# Substitutions in a minibinder against a tick BTB domain-containing protein

The starting design is a 70-residue minibinder that lays three helices against a BTB domain-containing protein from Haemaphysalis longicornis.

Target: MFEHEMKEKVQGRVKITDFSFGVFRQVIEFIYTGRAPKLNQMADKVLVAAEKYDLGRLKAMCEDVLCKKLSVGTAAEMLVLADMHNADQLKANTLRFIRANAAGVTETDGWKMVETENAHLVSEAFRALVVDSVAAGK

Starting design: QEEHLSIEEFEALFEKFSSAFEFAASFKKQKDISSDEELREYFREQFGEKPFELLDEVEEQYEEEEFFNQ

The two are predicted to dock like this:
């Protein structure tokens, strides 16, 4: 679960807190300089902003950072994040990781949550992995 | 008053920046802007350097609140 750092529950203030200042700083710095210095720390949150603002290169930069953080413990939540924000490269890499590490990943609490709350991703993972495996075999 | 941004003033600045980004993103799609330099030039024409220049001032306010709330 990802939270906005600037989220407030006061009347009228919730409307501007889609993103924290730290996230906005990365986006503005990207626009003006082409760089996002704190992306390693914030890629999951900046990804949301990059998708919303259609910043394809920034989105790809976020996906690169997030792919390097793939592990048995993070794969399930990474799949949900990638699907939610249409991060196709992250999603493909995450599915590939899950196929290679399925025994471990399917035992995590995160995966059990996917099975109950995002069951369509289980179906997508199965079909994508089966189709890809058949194609590669041929 | 004006030396210390209230949460409402901070939120208003965020709304302005967010609207500018959404407008720029829509314009980018319409113009098929494919380079970061074209987007940067568009943003400078629309807003000048102000969005970039305000970052440090707003961050000082943000870091001040984070320090006291630790």
């Amino acid at each position: 679960m990802f939270e906005h750092e600037m989220k407030e529950k006061v009347q009228g203030r919730v409307k501007i807190t889609d993103f924290s200042f730290g996230v906005f700083r990365q986006v503005i710095e990207f626009i003006y300089t082409g760089r996002a210095p704190k992306l390693n720390q914030m890629a999951d949150k900046v990804l949301v902003a990059a998708e919303k603002y259609d910043l394809g290169r920034l989105k790809a930069m976020c996906e690169d950072v997030l792919c390097k953080k793939l592990s048995v413990g993070t794969a399930a939540e990474m799949l949900v994040l990638a699907d939610m924000h249409n991060a196709d490269q992250l999603k493909a890499n995450t599915l590939r990781f899950i196929r290679a590490n399925a025994a471990g990943v399917t035992e995590t609490d995160g995966w059990k949550m996917v099975e109950t709350e995002n069951a369509h991703l289980v179906s997508e993972a199965f079909r994508a992995l089966v189709v890809d495996s058949v194609a590669a075999g041929k | 008053q004006e030396e210390h941004l209230s949460i409402e003033e901070f939120e208003a600045l965020f709304e302005k920046f967010s609207s500018a980004f959404e407008f720029a993103a829509s314009f980018k799609k319409q113009k098929d802007i494919s380079s970061d330099e074209e987007l940067r030039e568009y943003f400078r024409e629309q807003f000048g350097e102000k969005p970039f220049e305000l970052l440090d001032e707003v961050e000082e306010q943000y870091e001040e609140e984070e320090f006291f709330n630790q």

Binder helix 1 runs along a hydrophobic surface formed by target I16, F21, F24, V27, I28, I31 and Y53. Helix 2 meets target I31 and Y32, while helix 3 covers target F21, R25 and Y32. Salt bridges join binder E22 to target K52, binder D36 to target R57, and binder D56 and E59 to target R25.

All structures and binding effects described here are computed, and none has been measured experimentally. Each candidate is built from and compared with the reference, the best design so far. Substitutions always refer to the binder.

## 1. E11Q+F43M

Predicted affinity is lower with E11Q+F43M. Position 11 in helix 1 loses its contact with target I16, and position 43 in helix 2 moves from target I31 to Y32. The binder shifts, breaking hydrogen bonds to target Y53 and R25. Neither substitution can be blamed individually, and the starting design remains the reference.

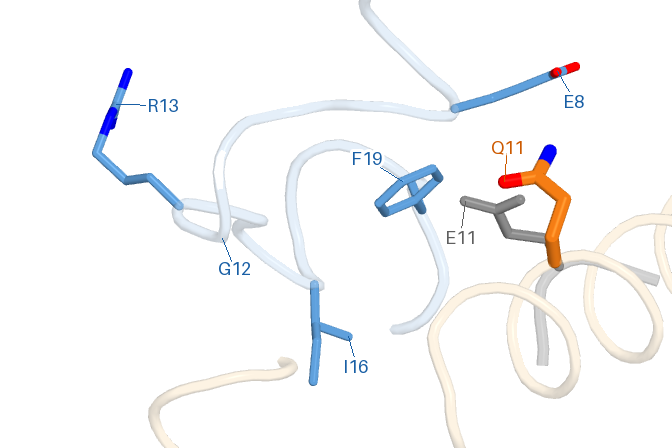
E11Q near target R13 and I16, with the old side chain gray, the new one orange and target residues blue. Each close-up shows one of several predicted models, with close polar atoms joined by dashes; the text goes by what most predictions agree on, which may be fewer bonds.

## 2. F47L

With F47L, computed binding goes down sharply, and no reliable binding pose emerges. Binder F47, in helix 2, has no persistent target contact, so the interface does not explain the loss. Its ring may support the binder's own fold.

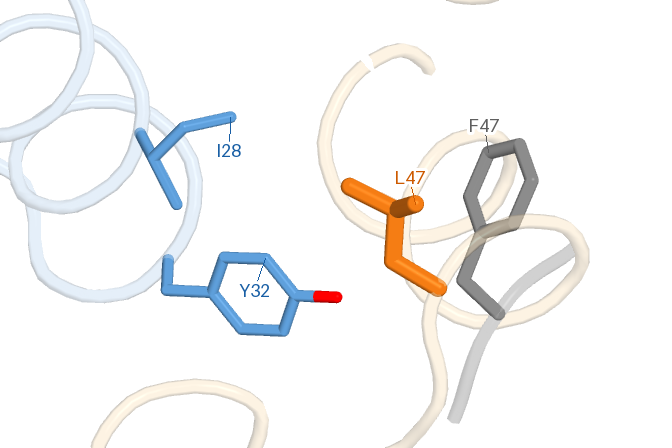
F47L with target I28 and Y32.

## 3. F43M

F43M alone underperforms in silico. The flexible methionine leaves target I31 for Y32, to which its backbone also hydrogen-bonds. As in candidate 1, the pose shifts and binder L55 loses its backbone hydrogen bond to target R25. In this setting, the rigid ring appears to help seat the binder.

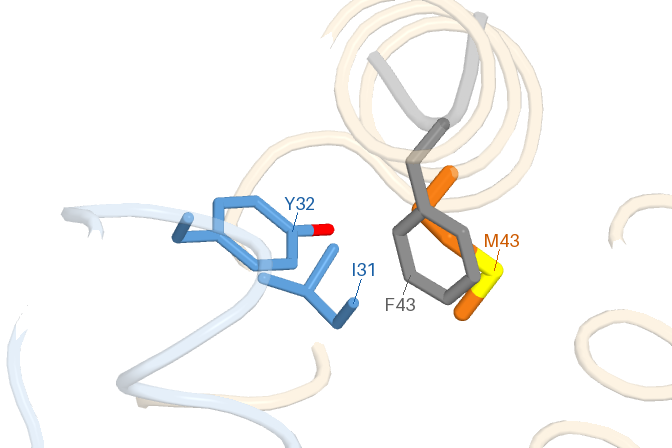
F43M with target I31 and Y32, the old binder overlaid on the new pose.

## 4. E11R+F14Y+R40K+D56F

Predicted affinity is far lower for E11R+F14Y+R40K+D56F, which yields no dependable pose. The original side chains touch target I16 and F24 from helix 1, I31 and Y32 from helix 2, and R25 from helix 3. Phenylalanine cannot replace the salt bridge from binder D56 to target R25, one plausible cause among several.

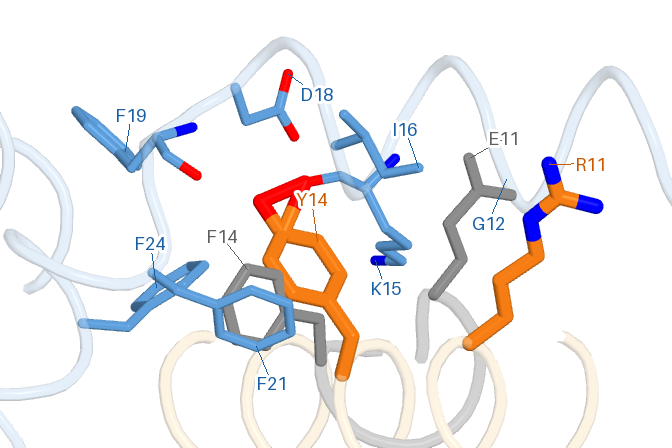
F14Y and E11R near target I16, F21 and F24.

## 5. F21Y+G48A+F52Y+E59H

F21Y+G48A+F52Y+E59H underperforms heavily in silico, leaving the placement uncertain. Hydroxyls are added to rings that lay against target I31 and Y53 (position 21) and Y32 (position 52). The loop glycine whose backbone bonds to target Y32 is replaced, as is a glutamate paired with target R25. Any of these could contribute.

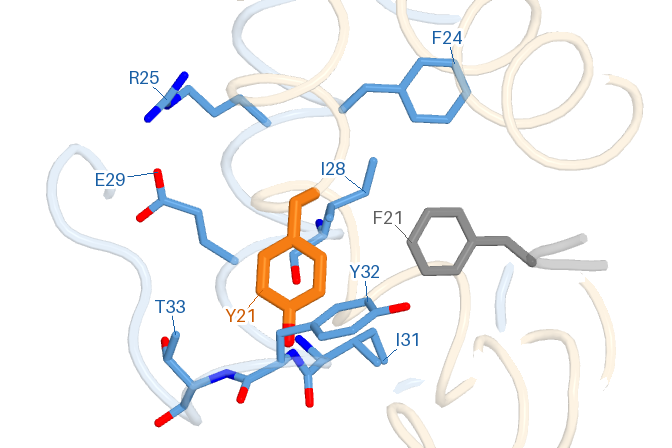
F21Y near target F24, I28 and I31, the variant overlaid on the earlier pose.

## 6. F14V

F14V leaves computed binding essentially unchanged and is not kept. Valine reaches target I16 and F24 just as phenylalanine does, suggesting that a smaller hydrophobic side chain suffices at this helix 1 position.

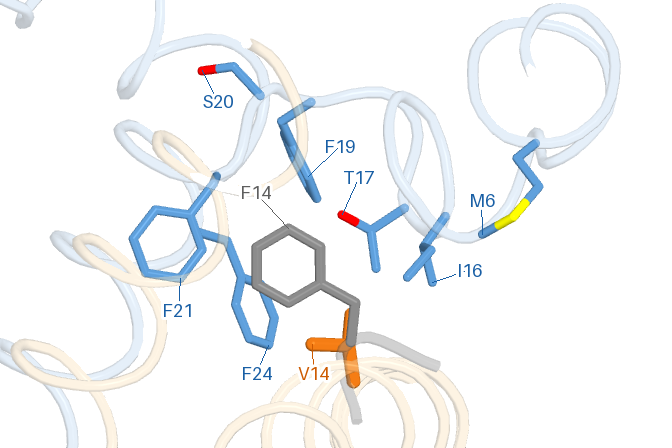
F14V with target I16, F21 and F24.

## 7. E11M+F17L+A25L+L55H

Computed binding goes down with E11M+F17L+A25L+L55H. The pose shifts, and binder positions 11 and 17 lose target I16 and I28, respectively, while binder L25 stays against target Y53. In helix 3, binder L55 nestles among target F21, R25 and I28, whereas the more polar histidine only grazes R25. That lost packing may contribute.

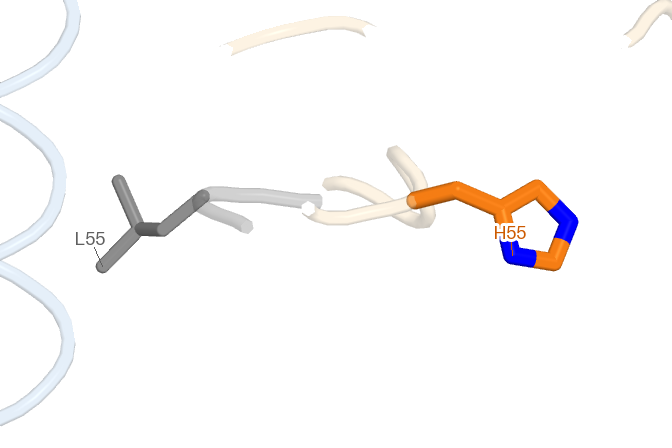
L55H, with the old binder overlaid on the new pose and no target residue near enough to draw.

## 8. D36S+D56Y

D36S+D56Y has much lower predicted affinity and no trustworthy pose. Both aspartates form salt bridges, binder D36 with target R57 and binder D56 with target R25. Neutral replacements cannot preserve these pairings, which probably matters, though the two effects are not separated.

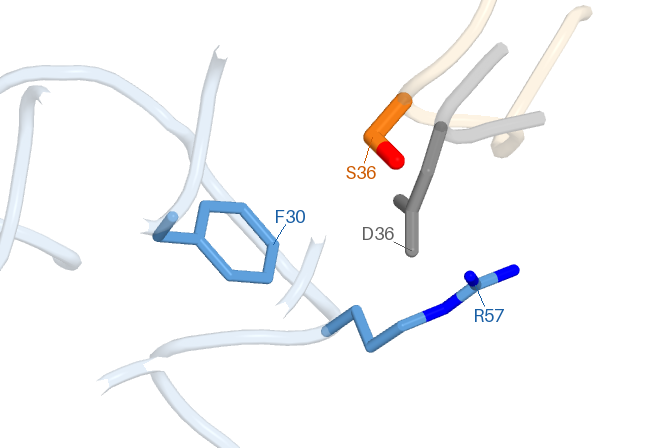
D36S with target F30 and R57.

## 9. E15H+F21I+E59R+Y62D

E15H+F21I+E59R+Y62D underperforms in silico, with no well-defined complex. Binder E15 only brushes target I16, but binder F21 sits centrally against target V27, I28, I31 and Y53. In helix 3, E59R turns a partner of target R25 into a like charge, and Y62D replaces a ring lying against target M6 and F21 with an acid. Both seem chemically unfavorable.

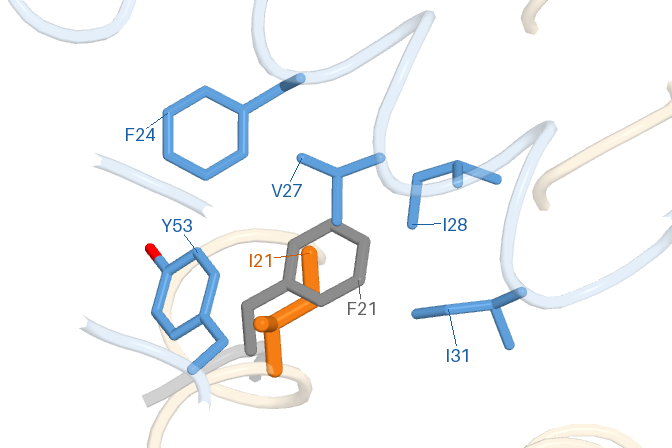
F21I with target V27, I28, I31 and Y53.

## 10. E15S+E49N

Predicted affinity holds about level with E15S+E49N. Position 15 gives up its marginal contact with target I16, and position 49 in helix 3 keeps only a faint one with target Y32. Neither glutamate appears essential, and the reference stays.

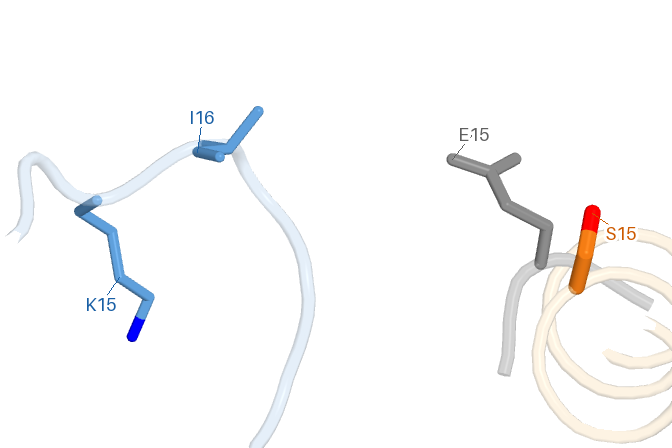
E15S with target K15 and I16.

## 11. E15L+F17W

E15L+F17W performs on a par with the reference in silico. Binder L15 makes hydrophobic contact with target I16, while the bulkier W17 meets target F24 instead of I28 in a shifted pose. This rearrangement of helix 1 brings no net benefit and is not retained.

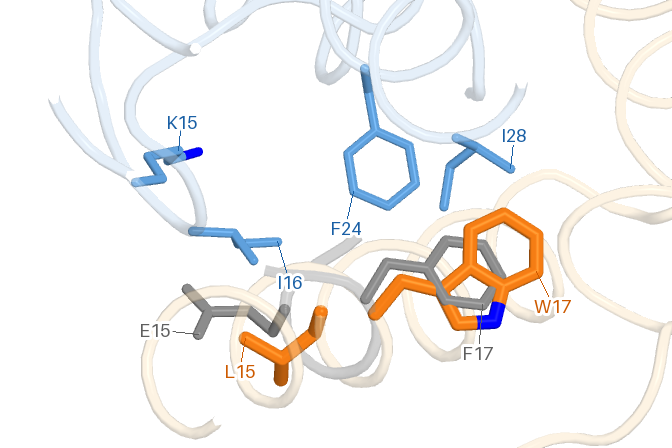
E15L and F17W with target I16, F24 and I28.

## 12. K29E+E59M

Computed binding falls steeply for K29E+E59M, and the pose is unresolved. Binder K29 in helix 1 lightly touches target D54, so glutamate there may be repelled. Methionine at 59 could preserve nonpolar contact with target F21, but not the salt bridge to target R25.

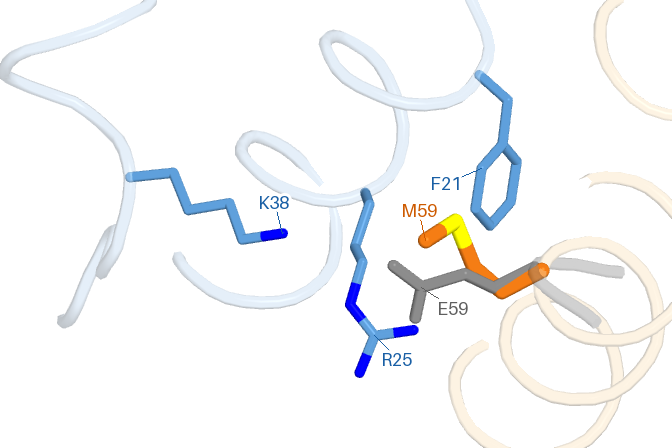
E59M near target F21 and R25, the variant overlaid on the earlier pose.

## 13. F43K+E59R

For F43K+E59R, predicted affinity is far lower, without a credible pose. Lysine puts a charge where a ring met hydrophobic target I31, and arginine replaces an acid paired with target R25. Either mismatch could account for the loss.

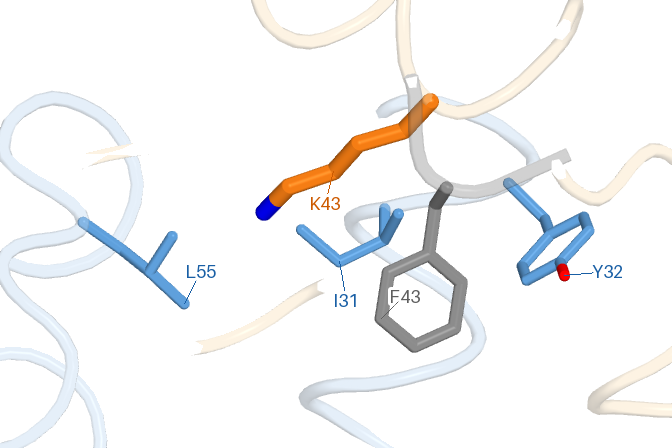
F43K near target I31 and Y32, the variant overlaid on the earlier pose.

## 14. E11D+E59Q

E11D+E59Q underperforms in silico and cannot be placed reliably. E11D shortens the side chain that touches target I16. E59Q preserves size but removes the charge facing target R25. Every candidate lacking binder E59 fares worse, which suggests that its charge matters, although it is never changed alone.

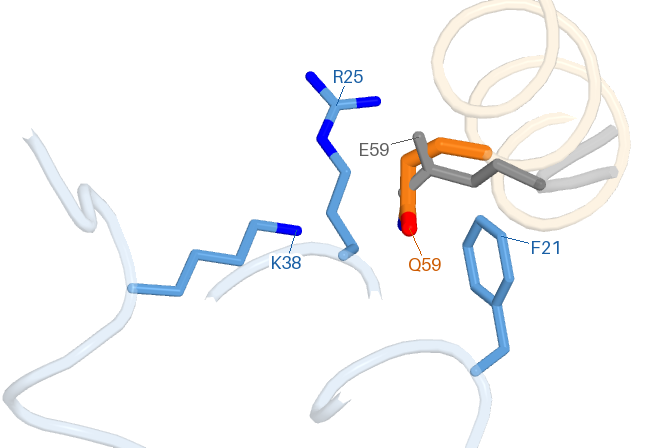
E59Q with target F21 and R25.

## 15. F21L

Predicted affinity is higher with F21L, which becomes the reference. Leucine keeps the contacts with target V27, I31 and Y53 and gives up I28. No added contact explains the gain, but the smaller side chain may fit this hydrophobic patch more comfortably. The isoleucine and tyrosine tried earlier came with other changes, so they allow no direct comparison.

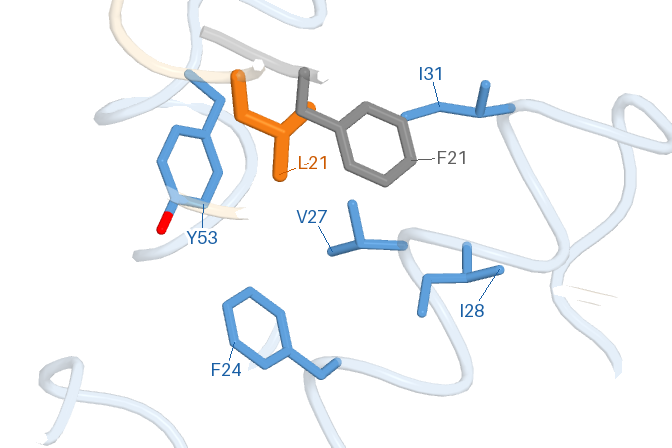
F21L with target V27, I28, I31 and Y53.

## 16. R40L+F43M

R40L+F43M outperforms the F21L reference in silico, and both substitutions are carried forward. Binder R40 lies against target I31 and Y32, whereas leucine settles against target F30 and I31, a nonpolar surface that plausibly suits it better. Binder M43 only skims target I31 and Y32.

Binder K28 gains a salt bridge to target D54, and binder D36 trades its salt bridge for hydrogen bonds to the backbone of target G56 and R57. Since F43M alone is unfavorable in the starting design, the gain may come from R40L or depend on the combination, including L21.

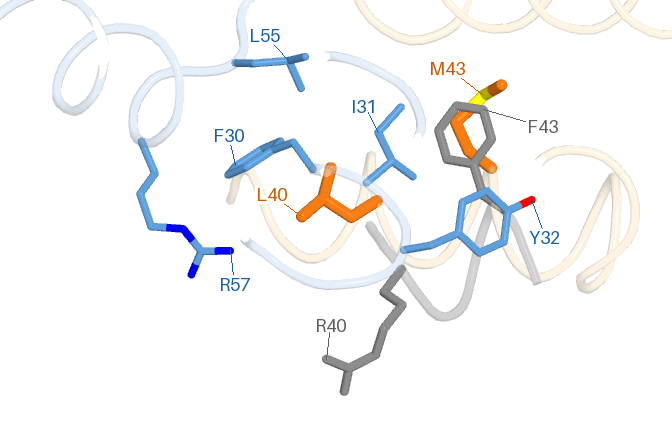
R40L and F43M with target F30, I31 and Y32.

## 17. A25E

A25E sends computed binding sharply down, and no stable placement is found. The alanine in helix 1 rests against target Y53. A longer, negative side chain may crowd that ring and be repelled by nearby target D54.

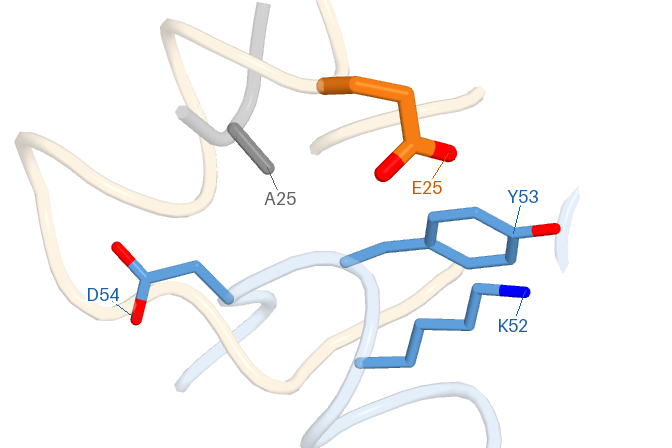
A25E with target K52, Y53 and D54, the variant overlaid on the earlier pose.

## 18. E3K+E11N+F14L+E66G

Computed binding goes up with E3K+E11N+F14L+E66G, making it the new reference. Positions 3 and 66 have no lasting target contact before or after, and position 11 sheds its weak contacts around target G12 and R13. Binder L14 retains target F24 but not I28, consistent with the tolerance of valine there. These contacts neither explain the gain nor identify its source.

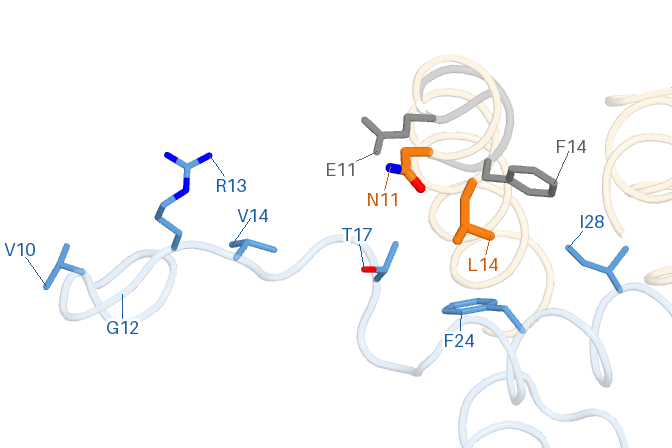
F14L and E11N near target G12, R13, F24 and I28.

## 19. A25K

Predicted affinity is much lower with A25K. Lysine reaches target D54 and hydrogen-bonds to the backbone of target K52, but the contact with Y53 disappears, and binder E22 no longer packs against target K52. Both charges are costly at position 25, and leucine appears only in a weaker combination, so small size is probably what matters.

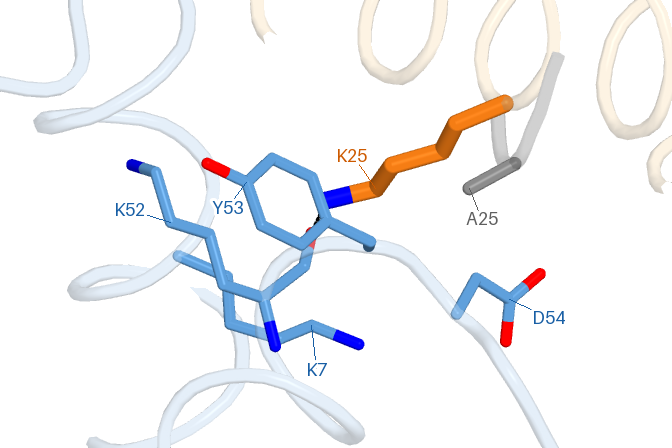
A25K with target K52, Y53 and D54.

## Final design

Candidate 18 is the best overall, carrying E3K+E11N+F14L+F21L+R40L+F43M+E66G. Its predicted affinity is far higher than that of the starting design, and its interface is modelled with confidence.

Final sequence: QEKHLSIEEFNALLEKFSSALEFAASFKKQKDISSDEELLEYMREQFGEKPFELLDEVEEQYEEEGFFNQ

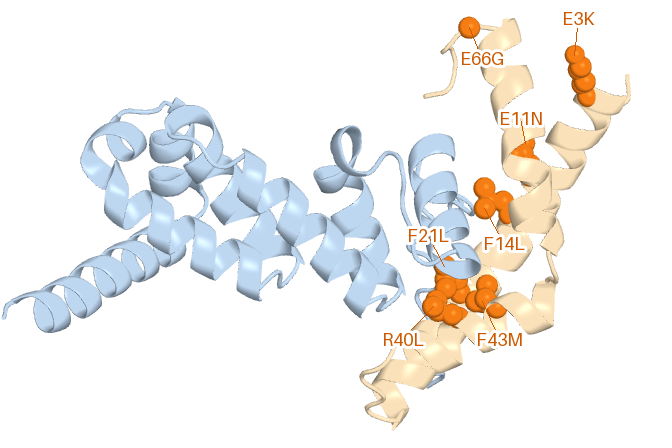
The whole final complex, with the target pale blue, the binder pale orange and side chains that differ from the start as orange spheres.

## What the target wants from a binder

The predictions favor a hydrophobic center built from moderately sized side chains. Leucine is preferred to phenylalanine at binder position 21, against target I31 and Y53. The best design also uses leucine at 14, against target F24, and at 40, against target F30 and I31. Binder F10, L55, V58 and Y62 cover target F21, while binder F17 and F52 meet target Y32.

Around this center, the predictions favor complementary charges: acids at binder 56 and 59 for target R25, glutamate at 22 for target K52, and lysine at 28 for target D54. Binder D36 and G48 add hydrogen bonds. Support for these individual positions comes from modelled contacts or combined substitutions, so it is less direct.

The clearest changes to avoid are long, charged side chains at binder 25, where alanine fits against target Y53, and leucine in place of binder F47, despite its lack of steady target contact. Removing the acids facing target R25 also appears unfavorable. Methionine at 43 is supported only alongside L21 and L40, whereas positions 15 and 49 appear tolerant of change.